Edits to a minibinder against an Actinomycetes biotin/lipoyl-containing protein

The site on this biotin/lipoyl-containing protein from Actinomycetes posed a problem of mixed chemistry. A phenylalanine and two methionines lay on strands among charged side chains and loop backbone, so a binder had to cover nonpolar surface while accommodating the polar groups beside it. All structures and binding outcomes described here were computed, and none came from an assay.

Target sequence: MKNEVVVPELGEGVTDGFVVVWLKEVGETIDAGEGLVEVMTDKANVEVPAPSSGTLAEILVEADMRVKVGQTLAVIDSSS

Starting minibinder, 91 residues: SLEEALEDLREDVEELAERVSEEMRERLLRAFEAFLADDSRASTYNFLEAAFDAFDELEEQGVDPDEIERMAERFARDMRAFRRARAEAAR

This is the structural model for those sequences.
């Protein structure tokens, strides 16, 4: 089962940010709620949590690239 | 090395600065200088914002989207390399 990791709400009035760093590597086992990637905004850095447990299957946006709220960042392959 | 990473990033910034309006050029170069002087979230965000706003300006000018994408990817790669090298040198 595939689950998309998307850019969450980044704060009131914030529509975009920049990927700072991936905290996990492709192929790594992930627990739900675990931090996957840090996104920088003009107000703060936001840690994006895993929406589900599984394996990080694909990273779609590399560090220092611009991202928008709702944009898919990665894919988790759930254990089911 | 840090020096090589800086020169790669500087070349990317200079290429971008030459192609944008005078106002965007001044903003980009000022943000770059501030980023080089200060390793903080604020300086990093301002520099990234200026760079990607400059890429937006190139798009508005009608520059080929594929060329802009290649420039942005090279910039991001060189930015990552510079930030890594600076962090290593601070040890």
């Amino acid at each position: 089962m595939k689950n998309e990791v998307v850019v969450p709400e980044l704060g009131e009035g914030v529509t975009d940010g920049f990927v700072v760093v991936w905290l996990k590597e492709v192929g790594e086992t992930i627990d739900a709620g675990e931090g996957l990637v840090e996104v920088m905004t003009d107000k703060a850095n936001v840690e994006v949590p895993a929406p589900s447990s599984g394996t990080l299957a694909e990273i779609l946006v590399e560090a220092d690239m611009r991202v928008k709220v709702g944009q898919t960042l990665a894919v988790i392959d759930s254990s089911s | 090395s840090l020096e090589e990473a800086l020169e790669d990033l500087r070349e990317d910034v200079e290429e971008l600065a030459e192609r944008v309006s005078e106002e965007m050029r001044e903003r980009l170069l000022r943000a770059f200088e501030a980023f080089l002087a200060d390793d903080s979230r604020a300086s990093t965000y301002n520099f990234l914002e200026a760079a990607f706003d400059a890429f937006d300006e190139l798009e508005e000018q009608g520059v080929d989207p594929d060329e802009i994408e290649r420039m942005a990817e090279r910039f991001a790669r060189d930015m990552r390399a510079f930030r890594r090298a600076r962090a290593e040198a601070a040890r």

In the starting model, binder helix 3 lay across target Phe18, Met40 and Arg66, while helix 4 met target Ala63 to Met65. Each round made one edit to the incumbent, the best design so far, and was judged against it.

In round 1, p.Ala76Asp was annotated as sharply lowering predicted affinity. Binder Ala76, on helix 4, had rested against target Asp64 and Met65, and the variant could not be placed reliably. A larger, negative side chain beside the target's carboxylate probably brought both crowding and repulsion.

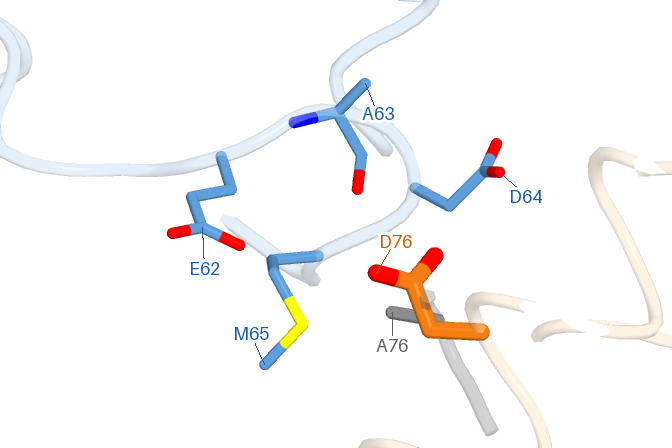
Binder edit p.Ala76Asp, with the old side chain in gray, the new one in orange, and target Glu62, Ala63, Asp64 and Met65 in blue. Only one of the repeated predictions is pictured each time, with dashes for its possible hydrogen bonds; the discussion ignores those that don't recur across predictions.

For p.Leu48Ile in round 2, the direction of predicted binding was steeply downward. Leu48 on binder helix 3 had contacted target Phe18, and no dependable complex emerged with isoleucine. The two residues are equally large and both nonpolar, which suggested that branching nearer the backbone spoiled the fit.

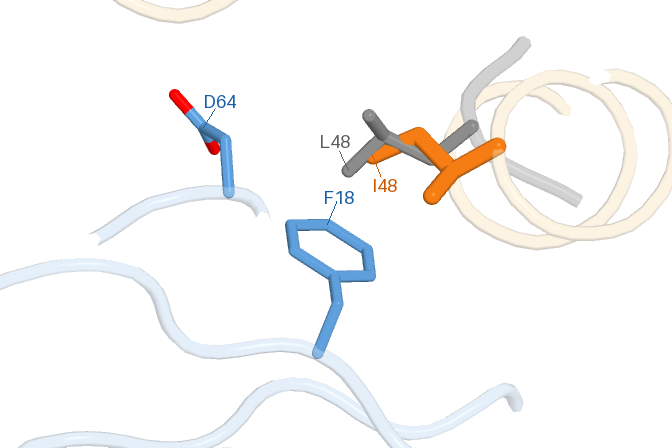
Binder edit p.Leu48Ile with target Phe18 and Asp64.

Round 3 tested p.Arg30Glu, and the computed call was no appreciable difference. Neither side chain at this helix 2 position kept contact with the target, which probably explained why the charge could be reversed.

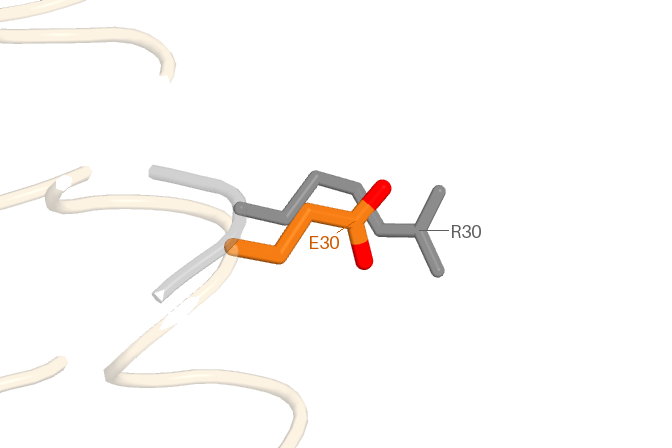
Binder edit p.Arg30Glu, with no target residue near enough to draw.

When introduced in round 4, p.Tyr45Leu severely impaired modelled binding. Tyr45 on binder helix 3 had spanned target Phe18, Met40, Thr41 and Asp42, whereas the variant had no convincing bound arrangement. Leucine presumably lacked the reach and flat face to cover that surface.

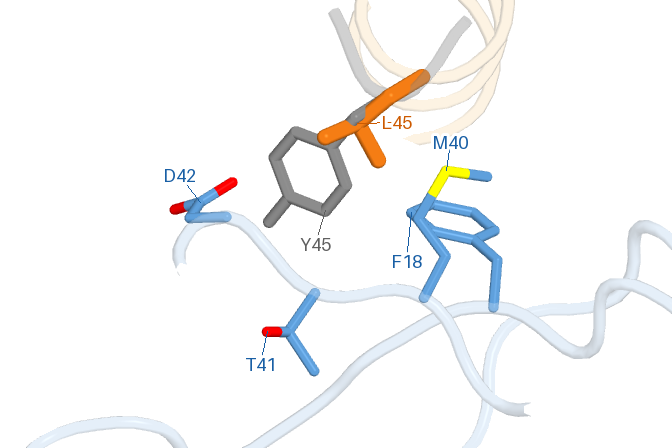
Binder edit p.Tyr45Leu with target Phe18, Met40, Thr41 and Asp42.

The round 5 variant, p.Ala72Val, was classed as strongly affinity-lowering in the prediction. Ala72 on binder helix 4 had only grazed target Met65, yet valine left the binder's placement uncertain. So slight a contact did not explain the loss, although added bulk or valine's weaker helix preference may have contributed.

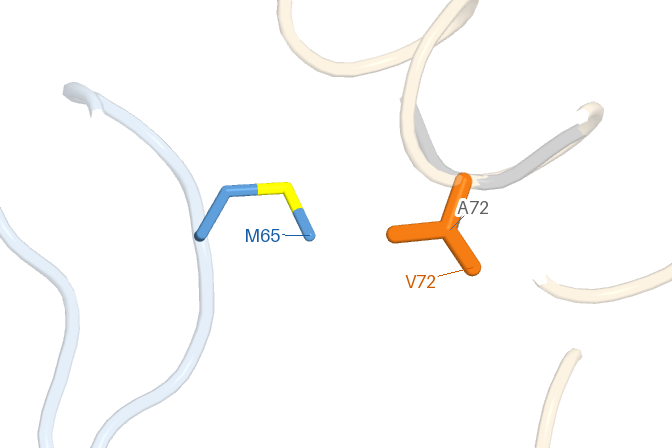
Binder edit p.Ala72Val, laid onto the earlier design's pose, with target Met65.

With p.Phe52Glu in round 6, expected binding fell far. Phe52 on binder helix 3 had lain against target Phe18, Met65 and Arg66, and the variant gave no trustworthy complex. Glutamate might in principle have paired with the arginine, but losing the ring and placing a charge against nonpolar side chains probably cost more.

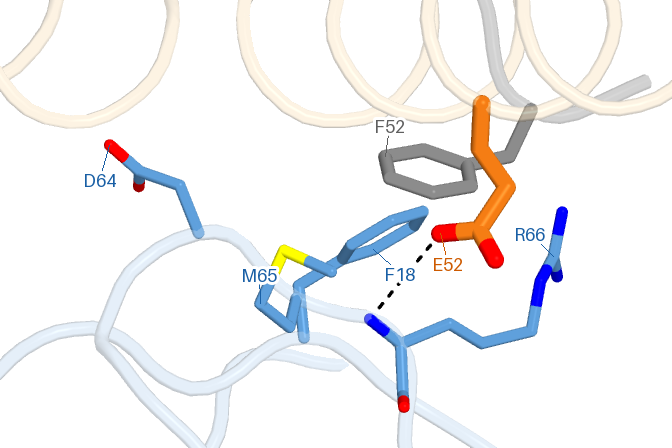
Binder edit p.Phe52Glu with target Phe18, Asp64, Met65 and Arg66.

For p.Glu59Leu in round 7, the predicted verdict was little change. This helix 3 position had no lasting target contact before or after, so the added nonpolar surface apparently found nothing to cover.

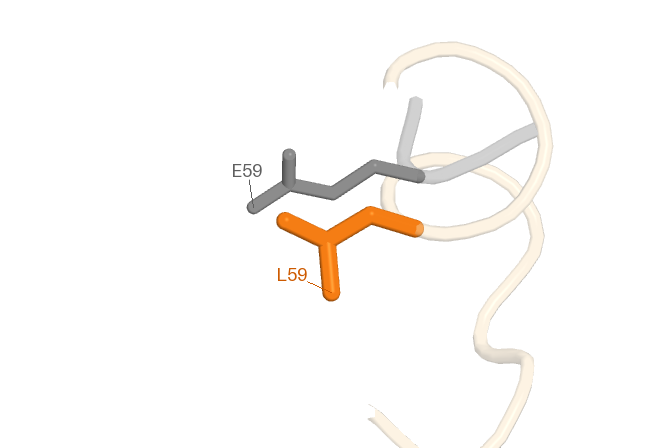
Binder edit p.Glu59Leu, with no target residue within drawing range.

Introducing p.Tyr45Phe in round 8 had essentially no effect on predicted binding, and the starting design remained the incumbent. Phenylalanine kept the tyrosine's contacts with target Phe18, Met40, Thr41 and Asp42. Together with the leucine result, this implied that the ring mattered and the hydroxyl was dispensable.

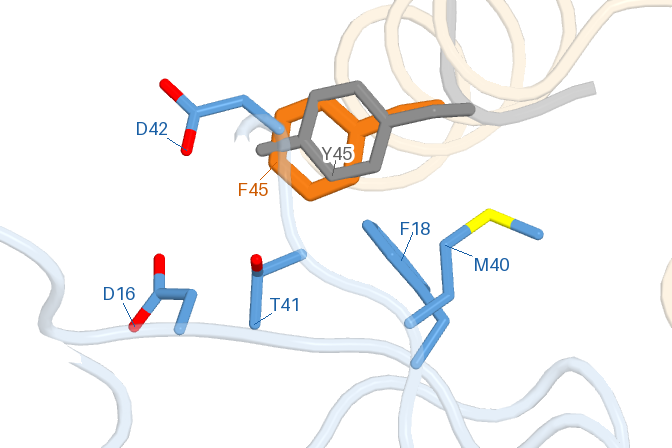
Binder edit p.Tyr45Phe with target Asp16, Phe18, Met40, Thr41 and Asp42.

In round 9, p.Asp56Asn was annotated as lowering computed affinity. Asp56 on binder helix 3 had formed a salt bridge with target Arg66, while asparagine held no steady contact. Because the two residues are similar in shape, the missing charge was the likely cause.

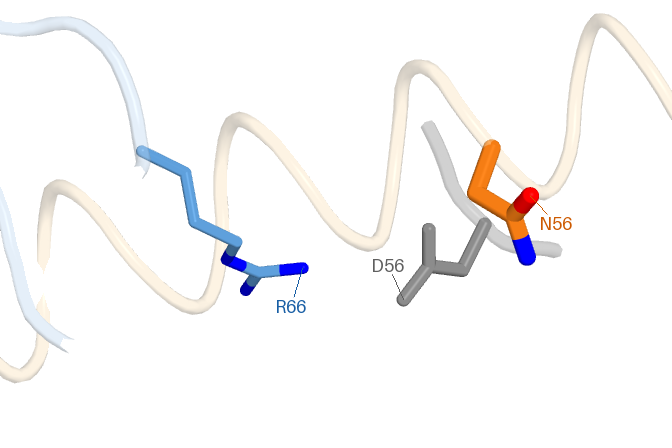
Binder edit p.Asp56Asn with target Arg66.

For p.Phe52Tyr in round 10, predicted binding moved upward, and the variant became the incumbent. The ring still met target Phe18, Met65 and Arg66, and tyrosine added a hydrogen bond to the backbone of target Asp64. Elsewhere, binder Asp53 lost its salt bridge with target Arg66, and binder Ala76 lost contact with target Met65. Satisfying a backbone polar group while retaining the ring apparently outweighed those losses.

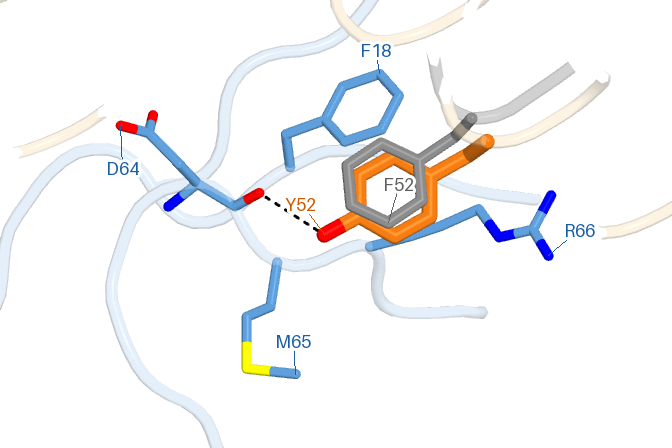
Binder edit p.Phe52Tyr with target Phe18, Asp64, Met65 and Arg66.

Round 11 tested p.Met79Ser; the computed call was better, and the edit was carried forward. Met79 on binder helix 4 had simply leaned on target Asp64, whereas serine both touched it and formed a hydrogen bond to it. Binder Arg80 stopped packing against that aspartate. A small hydrogen-bond donor plausibly suited the carboxylate better than a long nonpolar chain.

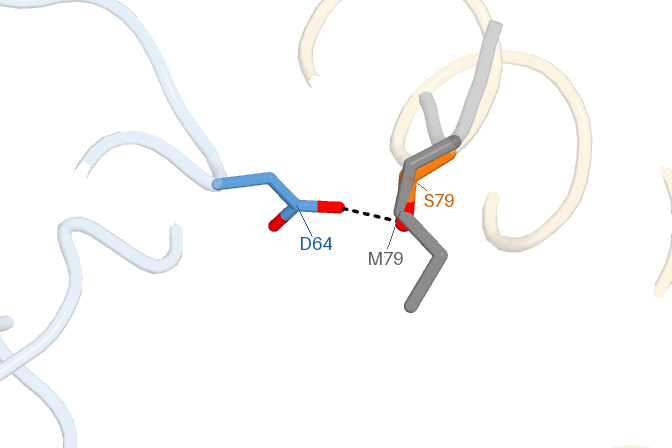
Binder edit p.Met79Ser with target Asp64.

When introduced in round 12, p.Arg41Gln impaired modelled binding. Arg41 on binder helix 3 had contacted target Met40, Lys43 and Ala44 and hydrogen-bonded to the backbone of target Thr41, Asp42 and Lys43. Glutamine bonded only to target Asn45, although binder Arg80 gained contact with target Glu62. The shorter, neutral amide probably could not replace arginine's array of donors along the loop.

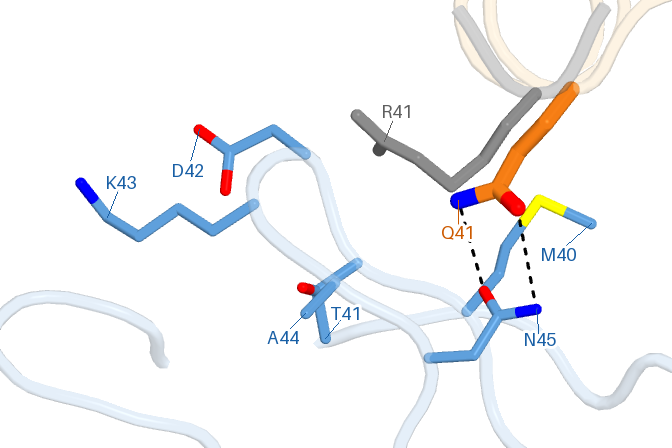
Binder edit p.Arg41Gln with target Met40, Thr41, Asp42, Lys43, Ala44 and Asn45.

The round 13 variant, p.Arg83Gln, was predicted to be affinity-lowering. Arg83 on binder helix 4 had made a salt bridge with target Asp64 and a hydrogen bond to the backbone of target Val20. Glutamine offered just a hydrogen bond to the aspartate, suggesting that charge and reach were useful here.

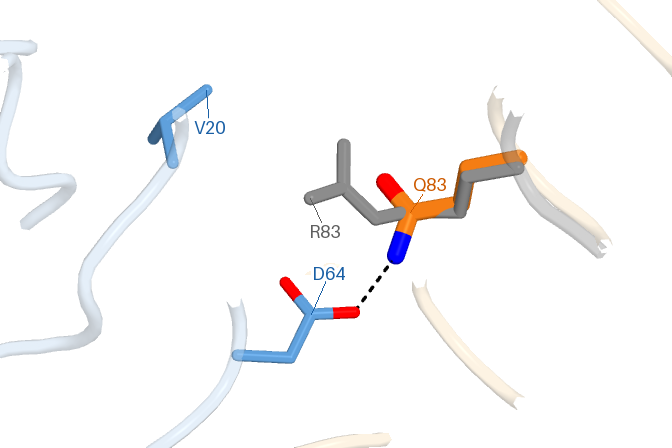
Binder edit p.Arg83Gln with target Val20 and Asp64.

With p.Ala76Arg in round 14, the direction of expected binding was downward. Alanine had touched target Asp64; arginine also reached target Met65 and formed a salt bridge with target Glu62, while binder Asp53 regained its bridge to target Arg66. However, target Asp64 lost its packing with binder Ser79 and its hydrogen bond from the backbone of binder Arg80. As with aspartate at this position, a larger residue seemed to disturb the close fit there.

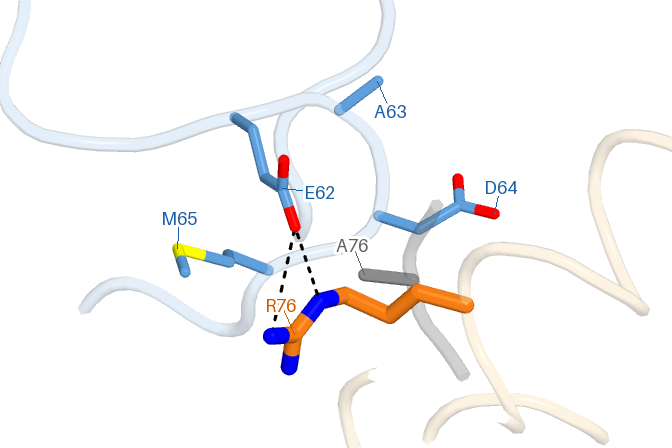
Binder edit p.Ala76Arg with target Glu62, Ala63, Asp64 and Met65.

For p.Arg80Ala in round 15, the predicted verdict was better, and the edit joined the incumbent. This helix 4 position gave up a hydrogen bond to the backbone of target Ala63, but still touched that residue and kept its own backbone bond to target Asp64. Binder Glu73 gained contact with target Met65. The smaller side chain may have let the helix settle more comfortably, though the contacts did not establish this.

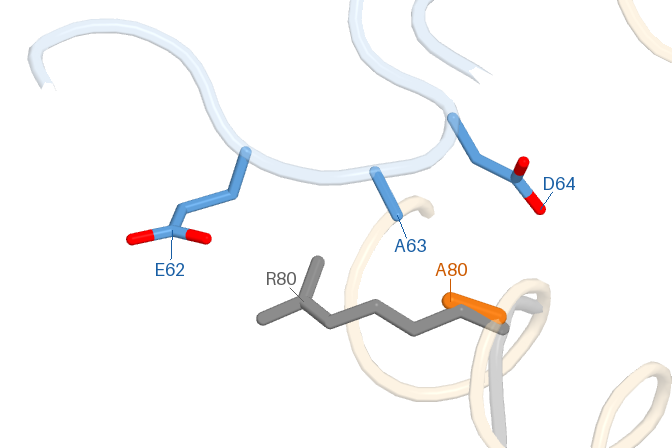
Binder edit p.Arg80Ala with target Glu62, Ala63 and Asp64.

Introducing p.Arg70Glu in round 16 left computed binding about the same, and the edit was not kept. Neither residue at this helix 4 position engaged the target steadily, consistent with its tolerance of either charge.

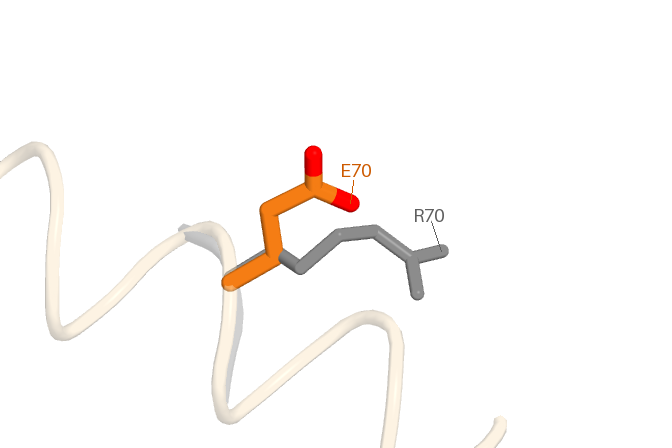
Binder edit p.Arg70Glu, with no target residue close enough to show.

The best design overall was p.Phe52Tyr + p.Met79Ser + p.Arg80Ala. It was predicted to bind far better than the starting design, and its interface was modelled with confidence.

Final sequence: SLEEALEDLREDVEELAERVSEEMRERLLRAFEAFLADDSRASTYNFLEAAYDAFDELEEQGVDPDEIERMAERFARDSAAFRRARAEAAR

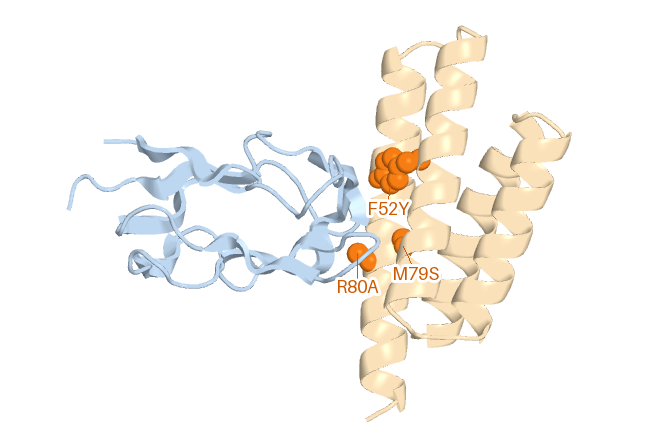
The whole final complex, with the target in pale blue, the binder in pale orange and the side chains that differ from the start as orange spheres.

On binder helix 3, the predictions favored an aromatic ring at position 45, leucine at 48 and tyrosine at 52, all gathered around target Phe18, with the tyrosine at 52 also bonding to the backbone of target Asp64. Charged residues flanked this group: binder Arg41 held the backbone of the target's Thr41 to Lys43 loop, and binder Asp56 paired with target Arg66. On helix 4, they favored a close, polar fit around target Asp64, with alanine at binder positions 76 and 80, serine at 79 and arginine at 83.

The predictions disfavored removing either aromatic ring, placing beta-branched residues at binder positions 48 or 72, enlarging position 76, and replacing the charges at 41, 56 or 83 with neutral amides. Edits at binder positions 30, 59 and 70, which lacked steady target contact, offered no predicted gain.